# Recognition of a VRR-NUC domain protein by a nanobody

A tryptophan at the end of a helix was the landmark of this binding site on the VRR-NUC domain-containing protein of Paracoccus homiensis. Its large ring followed a stretch of small and acidic side chains, and a β-strand lay nearby. The binder was a 112-residue nanobody, altered by one substitution at a time, each made on the running best. All structures and outcomes described here were computed, not measured.

Target sequence: MWRGRAGRRGRSPSGTKRRADLEGPIQRAVVDRLRFELPGAIVHHSPNEVPLDGEDVRAAIAKAKRNGMVPGFPDVVVVLACRPVTLFFEVKAEGGRETKAQRKLREAATSAGHLWAVVRSQTEAVACLDAWGIDRRGVTRT

Starting nanobody: EVQLVESGGGLVQAGGSLRLSCVASGIDIRTSTMAWYRQPPGNERDWVATIGGDRTLYADSVKGRFTVSRDNAKNTLYLQMNSLEPEDTATYYCWDLDDSIWGQGTLVTVSS

Residues are numbered sequentially along each chain, not by an antibody convention. In the starting model, the nanobody's Tyr37, Trp47, Thr50, Trp95, Leu97 and Trp102 met the target helix between Glu124 and Trp132, while Ser100 of CDR3 reached the target strand at Val118.

## Tyrosine in place of Ser32

The first design, with tyrosine in place of Ser32, was annotated as reducing predicted affinity. This CDR1 serine had no steady contact with the target, and the variant could not be placed with confidence, so the contacts offered no explanation. The starting nanobody remained the running best.

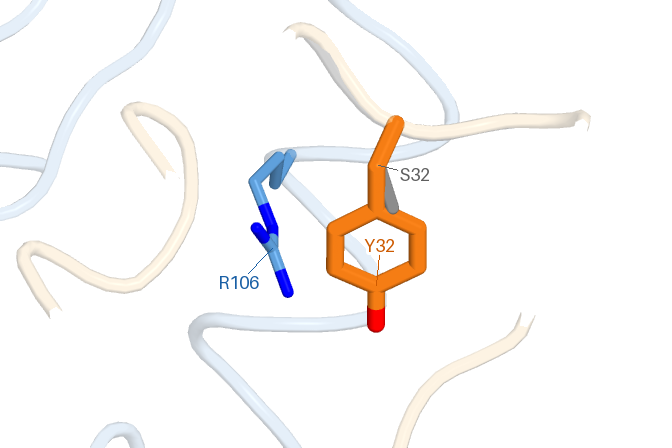
Tyrosine in place of Ser32 is shown with target Arg106, with the old side chain gray, the new one orange and the target residue blue. The close-ups each come from a single predicted structure, whose polar contacts are dashed; only those that persist from model to model count as bonds in the text.

## Glutamate in place of Thr33

What glutamate in place of Thr33 did to predicted binding was reduce it sharply. The threonine, also in CDR1, had no lasting partner on the target, and the variant gave no reliable binding geometry. The added charge or length may have been responsible, but the cause stayed unresolved. Thr33 was kept.

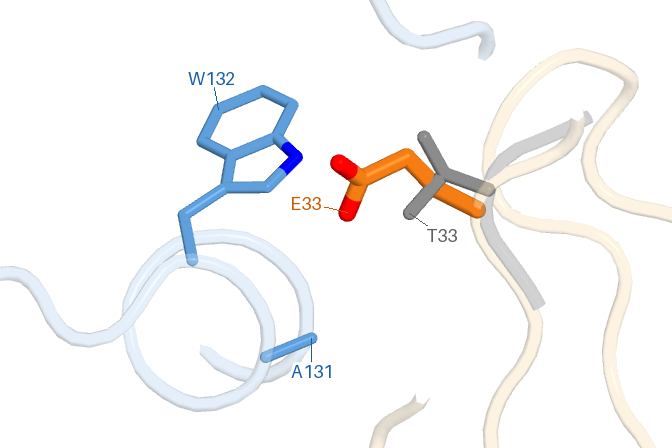
Glutamate in place of Thr33 is shown with target Ala131 and Trp132.

## Arginine in place of Gly52

With arginine in place of Gly52, binding was expected to be better. Glycine had made no steady contact from this CDR2 position, whereas arginine rested against Leu115 on the target strand. Arginine carries its charge on a long hydrocarbon stem, which probably supplied useful nonpolar contact with the leucine. This design became the running best.

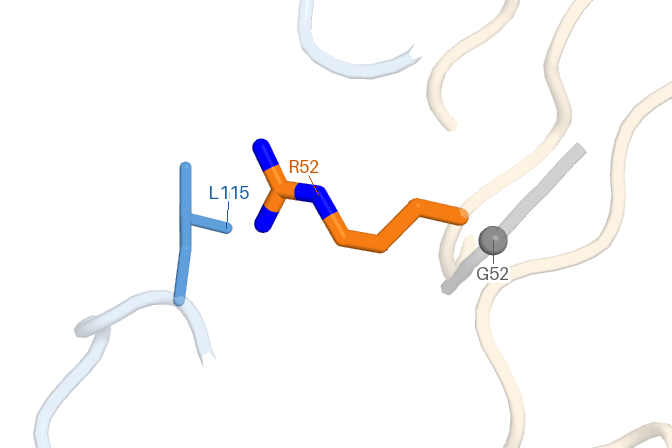
Arginine in place of Gly52 is shown with target Leu115.

## Leucine in place of Met34

Leucine in place of Met34 was flagged as a possible gain in computed affinity and was carried forward. Neither residue engaged the target steadily from this CDR1 position, and the nanobody's Leu97 lost its packing against target Ala131. The contacts did not account for the improvement.

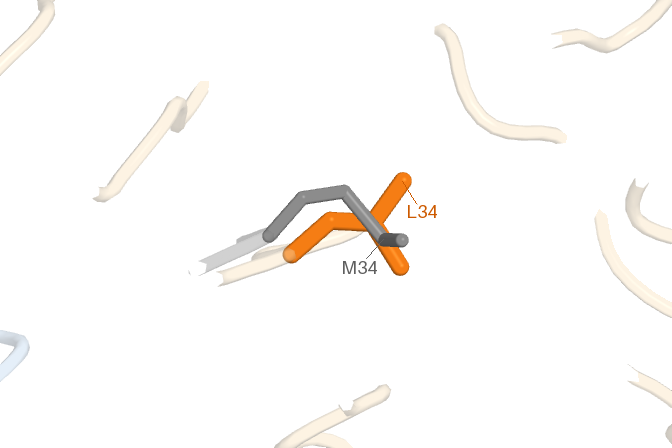
Leucine in place of Met34 is shown with no target residue close enough to draw.

## Valine in place of Asp99

The prediction marked valine in place of Asp99 as affinity-enhancing. The CDR3 aspartate had held its negative charge close to that of target Glu98. Valine removed this pairing while preserving the hydrogen bond from its own backbone to target Arg120, so relief of repulsion was the likely benefit. Val99 joined the running best.

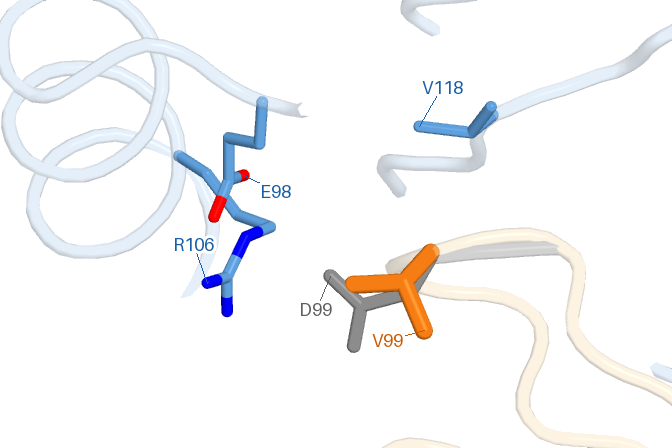
Valine in place of Asp99 is shown with target Glu98, Arg106 and Val118.

## Histidine in place of Arg52

Relative to the running best, histidine in place of Arg52 weakened modelled binding. Arginine had lain against target Leu115, but histidine, like the original glycine, found no stable partner. Together the three residues suggested that this position rewarded a side chain long enough to reach the strand. Arg52 stayed.

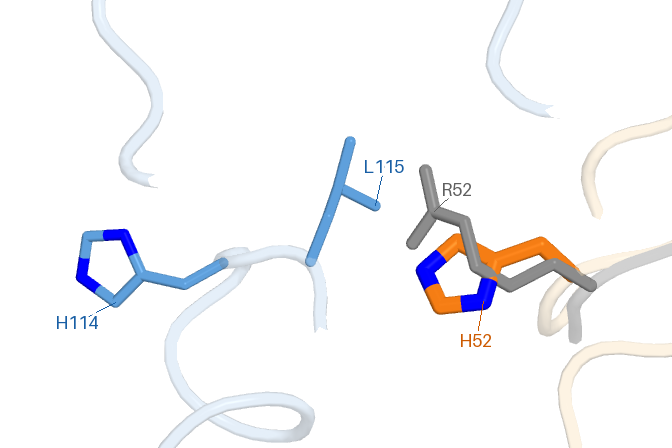
Histidine in place of Arg52 is shown with target His114 and Leu115.

## Methionine in place of Thr50

With methionine in place of Thr50, binding was predicted to be far poorer. The CDR2 threonine had both packed against target Ala131 and hydrogen-bonded to its backbone. Methionine is longer and has no hydroxyl, which may explain the loss, although the variant's placement was too uncertain to reveal new contacts. Thr50 was retained.

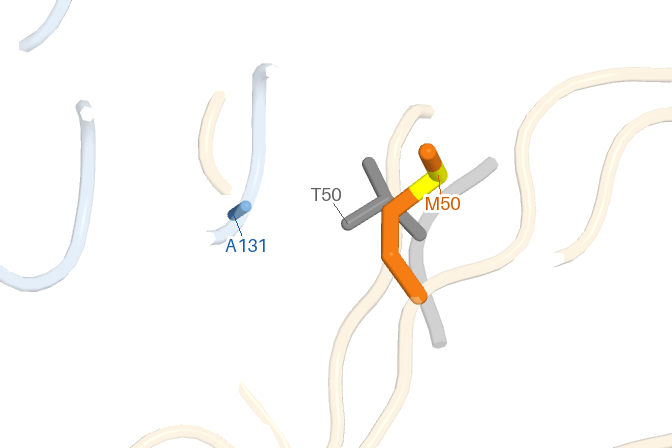
Methionine in place of Thr50 is shown with target Ala131.

## Glycine in place of Ser100

Glycine in place of Ser100 drew a flag for a possible gain in predicted affinity. The CDR3 serine had packed against target Val118 and Arg120 and hydrogen-bonded to Glu124. Glycine kept only the position's backbone hydrogen bond to Arg120. Nearby, the nanobody's Asp98 lost its packing and salt bridge with target Arg106, and Val99 lost its backbone bond to Arg120.

These losses did not explain a gain. Glycine can adopt backbone angles that are unfavorable for other residues, so it may have let the loop settle with less strain. The design became the running best.

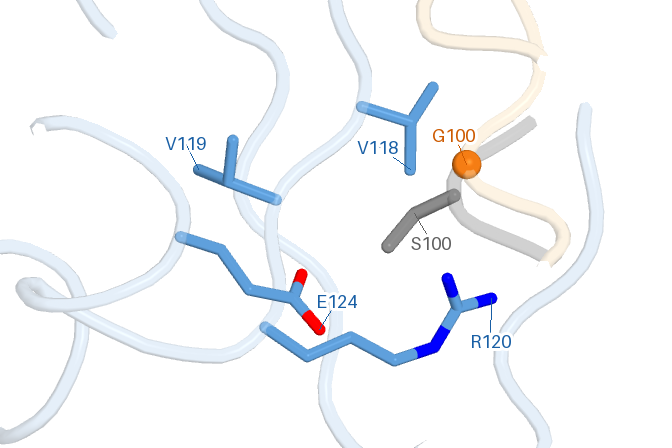
Glycine in place of Ser100 is shown with target Val118, Val119, Arg120 and Glu124.

## Tyrosine in place of Thr50

The computed annotation for tyrosine in place of Thr50 was strongly affinity-reducing. The ring reached target Trp132 but gave up both the hydrogen bond and the packing at Ala131. Two other CDR2 contacts disappeared, those of Arg52 with target Leu115 and of Leu57 with target Trp132, suggesting that the bulky ring had displaced its neighbors. The nanobody's Asp98 regained its packing and salt bridge with target Arg106, evidently too little to compensate. The substitution was dropped.

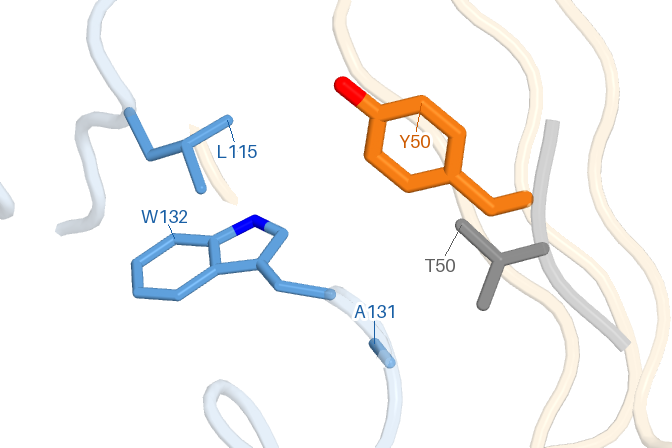
Tyrosine in place of Thr50 is shown with target Leu115, Ala131 and Trp132.

## Tyrosine in place of Trp95

What tyrosine in place of Trp95 did was greatly reduce predicted binding. The CDR3 tryptophan had spread across Glu124, Ala127 and Cys128 of the target helix. Tyrosine exchanged all that packing for a hydrogen bond to the backbone of target Val118. Small residues such as alanine and cysteine leave room for a broad ring to lie against a helix, and the smaller tyrosine probably covered this surface less well. Trp95 was kept.

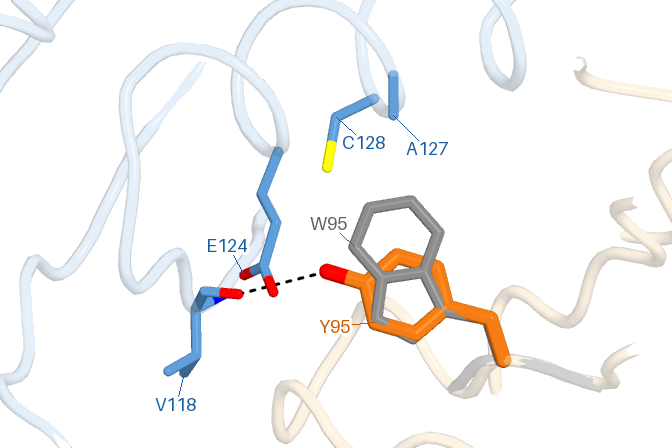
Tyrosine in place of Trp95 is shown with target Val118, Glu124, Ala127 and Cys128.

## Phenylalanine in place of Thr50

With phenylalanine in place of Thr50, much poorer binding was expected. The ring lay against target Ala131 and Trp132, yet the hydrogen bond to the Ala131 backbone was gone, and the nanobody's Arg52 again left target Leu115. Its Asp98 gained packing against target Arg106. As with tyrosine, extra aromatic contact seemed a poor exchange for threonine's compact, polar fit, and the running best was unchanged.

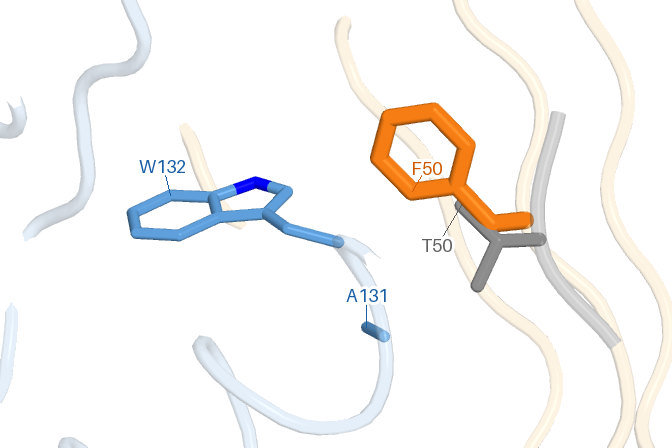
Phenylalanine in place of Thr50 is shown with target Ala131 and Trp132.

## Phenylalanine in place of Val99

Phenylalanine in place of Val99 was flagged as making little difference to computed affinity. Valine had only grazed target Arg106, Val118 and Arg120. Phenylalanine packed against Arg106, as did the neighboring nanobody residue Asp98, but the added contact brought no evident benefit. Val99 remained.

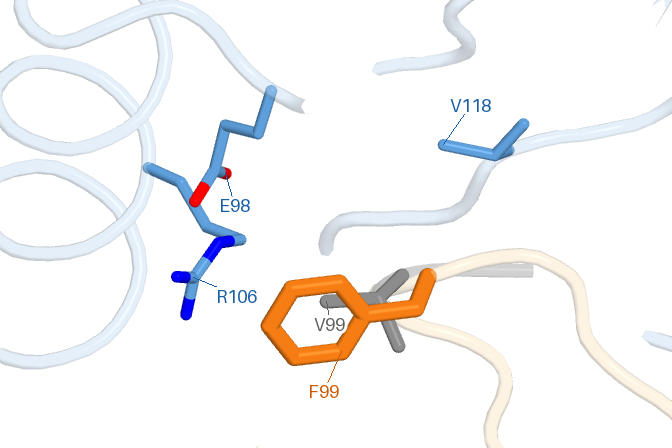
Phenylalanine in place of Val99 is shown with target Glu98, Arg106 and Val118.

## Proline in place of Asp98

The prediction classed proline in place of Asp98 as affinity-neutral. In the running best, this CDR3 aspartate merely brushed target Arg106, Thr110, Trp116, Ala117 and Val118, while proline settled against Arg106. With the salt bridge already absent, removing the charge presumably cost little. Proline was not carried forward.

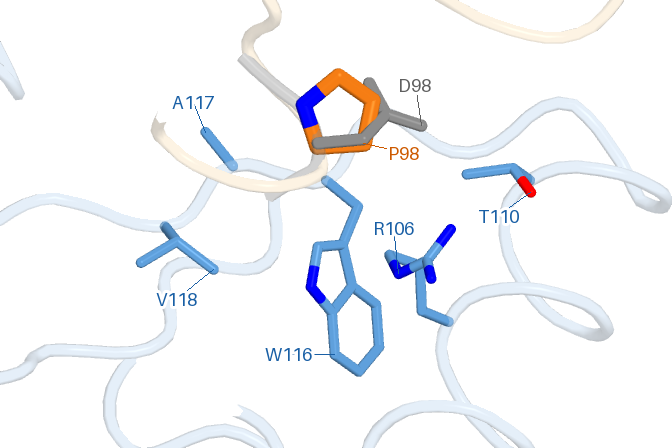
Proline in place of Asp98 is shown with target Arg106, Thr110, Trp116, Ala117 and Val118.

## Aspartate in place of Leu57

Aspartate in place of Leu57 did essentially nothing to modelled binding. The CDR2 leucine had leaned on target Trp132, and aspartate made no consistent contact. Although leucine against tryptophan is a chemically favorable pairing, this one appeared dispensable. The running best kept Leu57.

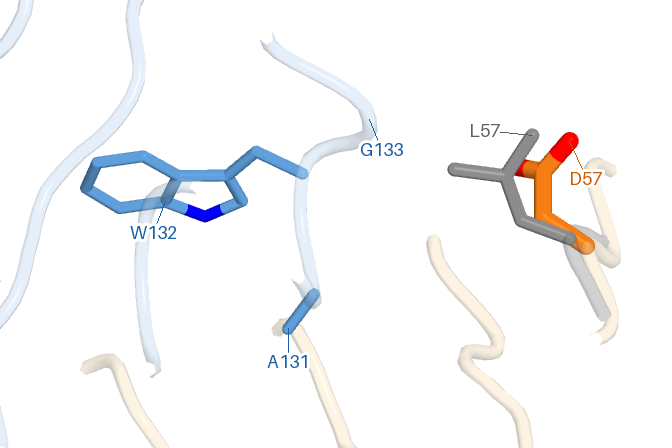
Aspartate in place of Leu57 is shown with target Ala131, Trp132 and Gly133.

## Methionine in place of Leu34

With methionine in place of Leu34, restoring the original residue, binding was predicted to be comparable. Once more, neither side chain held a contact with the target. Leucine's earlier advantage was therefore uncertain, or depended on a background that had since changed. Leu34 was left in place.

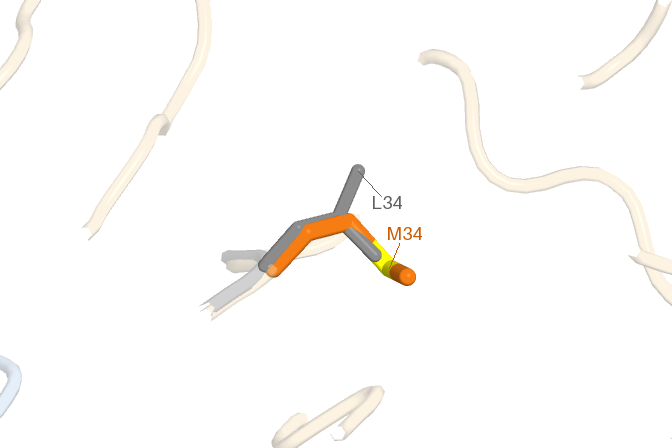
Methionine in place of Leu34 is shown with no target residue near enough to draw.

## Asparagine in place of Val99

The flag on asparagine in place of Val99 was for little or no change in predicted affinity. Like valine, asparagine made only glancing contacts, here with target Glu98, Arg106 and Val118. Elsewhere, the nanobody's Arg52 gained a hydrogen bond to the backbone of target Thr110.

Asparagine resembles aspartate in shape but is uncharged, and it fared about as well as valine and phenylalanine. This supported the inference that losing the negative charge had mattered more than adding nonpolar surface. Val99 was retained.

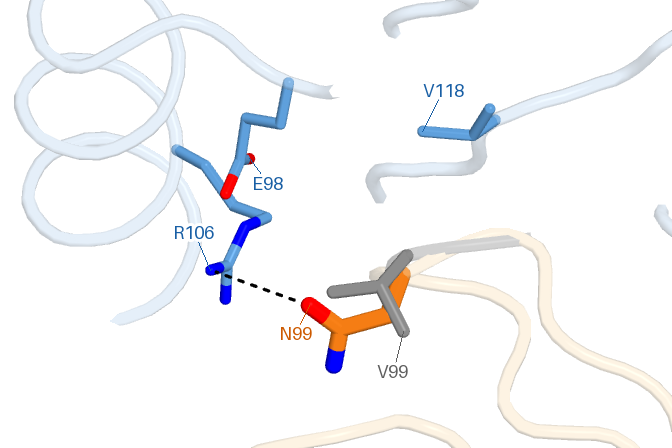
Asparagine in place of Val99 is shown with target Glu98, Arg106 and Val118.

## Phenylalanine in place of Leu97

Phenylalanine in place of Leu97 was annotated as greatly reducing predicted affinity. The CDR3 leucine had formed a backbone-to-backbone hydrogen bond with target Val118 while packing against Cys128 and Trp132. Phenylalanine preserved these contacts and added target Ala131, and the nanobody's Asp98 recovered its packing and salt bridge with target Arg106.

However, the nanobody's Thr50, Leu57 and Trp95 lost their packing against target Ala131, Trp132 and Ala127, respectively. The larger ring probably acted as a wedge, loosening the fit around it. Leu97 stayed.

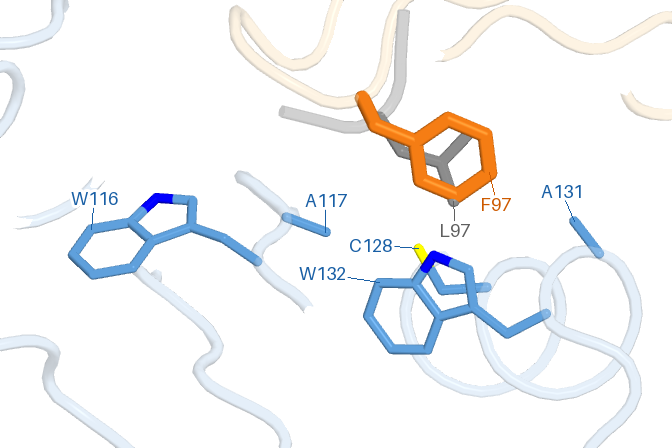
Phenylalanine in place of Leu97 is shown with target Trp116, Ala117, Cys128, Ala131 and Trp132.

## Tryptophan in place of Thr50

Relative to the running best, tryptophan in place of Thr50 severely weakened predicted binding. No dependable arrangement emerged to show what replaced threonine's hydrogen bond and packing at target Ala131. The result matched those for methionine, tyrosine and phenylalanine, suggesting limited room, a need for a closely placed hydroxyl, or both. The substitution was discarded.

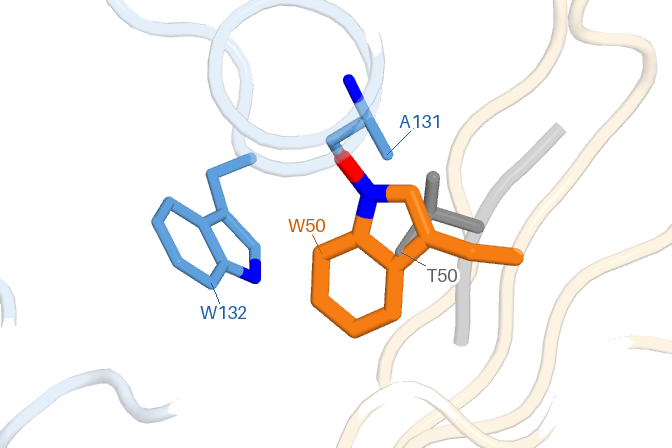
Tryptophan in place of Thr50 is shown with target Ala131 and Trp132.

## The resulting nanobody

The best design overall carried leucine in place of Met34, arginine in place of Gly52, valine in place of Asp99 and glycine in place of Ser100. Its predicted binding was far better than that of the starting nanobody, and its interface was modelled with confidence.

Final nanobody: EVQLVESGGGLVQAGGSLRLSCVASGIDIRTSTLAWYRQPPGNERDWVATIRGDRTLYADSVKGRFTVSRDNAKNTLYLQMNSLEPEDTATYYCWDLDVGIWGQGTLVTVSS

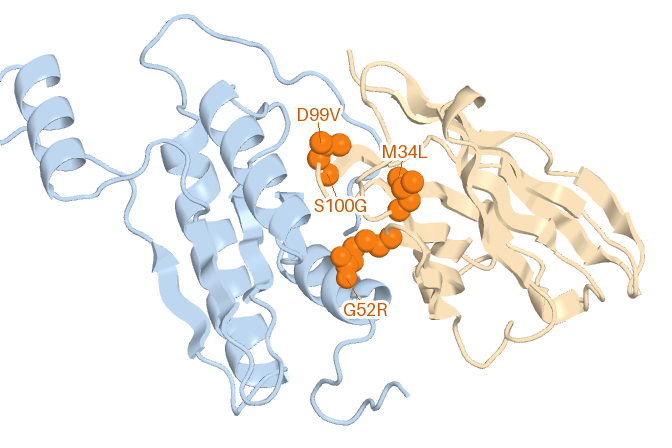
The whole final complex is shown with the target pale blue, the nanobody pale orange and the side chains that differ from the start as orange spheres.

## What this target wants from a binder

The predictions favored a close fit along the target helix. That meant a broad tryptophan at nanobody position 95 over target Glu124, Ala127 and Cys128, a leucine at 97 against Cys128 and Trp132, and a compact threonine at 50 hydrogen-bonded to the Ala131 backbone. Three framework residues also took part, though none was varied. Tyr37 packed against target Ala127 and bonded to its backbone, Trp47 covered target Asp130, Ala131 and Arg141, and Trp102 hydrogen-bonded to target Glu124.

Around this core, the predictions preferred a long arginine at nanobody position 52 reaching target Leu115, an uncharged residue at 99, and glycine at 100. The CDR3 backbone supplied hydrogen bonds to target Val118 and Arg120. Nanobody positions 57 and 98 tolerated the substitutions tried, and the case for leucine at 34 was equivocal.

The models disfavored larger side chains at nanobody positions 50 and 97, the smaller tyrosine at 95, histidine at 52 and a negative charge at 99, along with tyrosine at 32 and glutamate at 33 for reasons left unclear. Added contacts did not improve predicted binding when they came at the expense of the fit against the helix.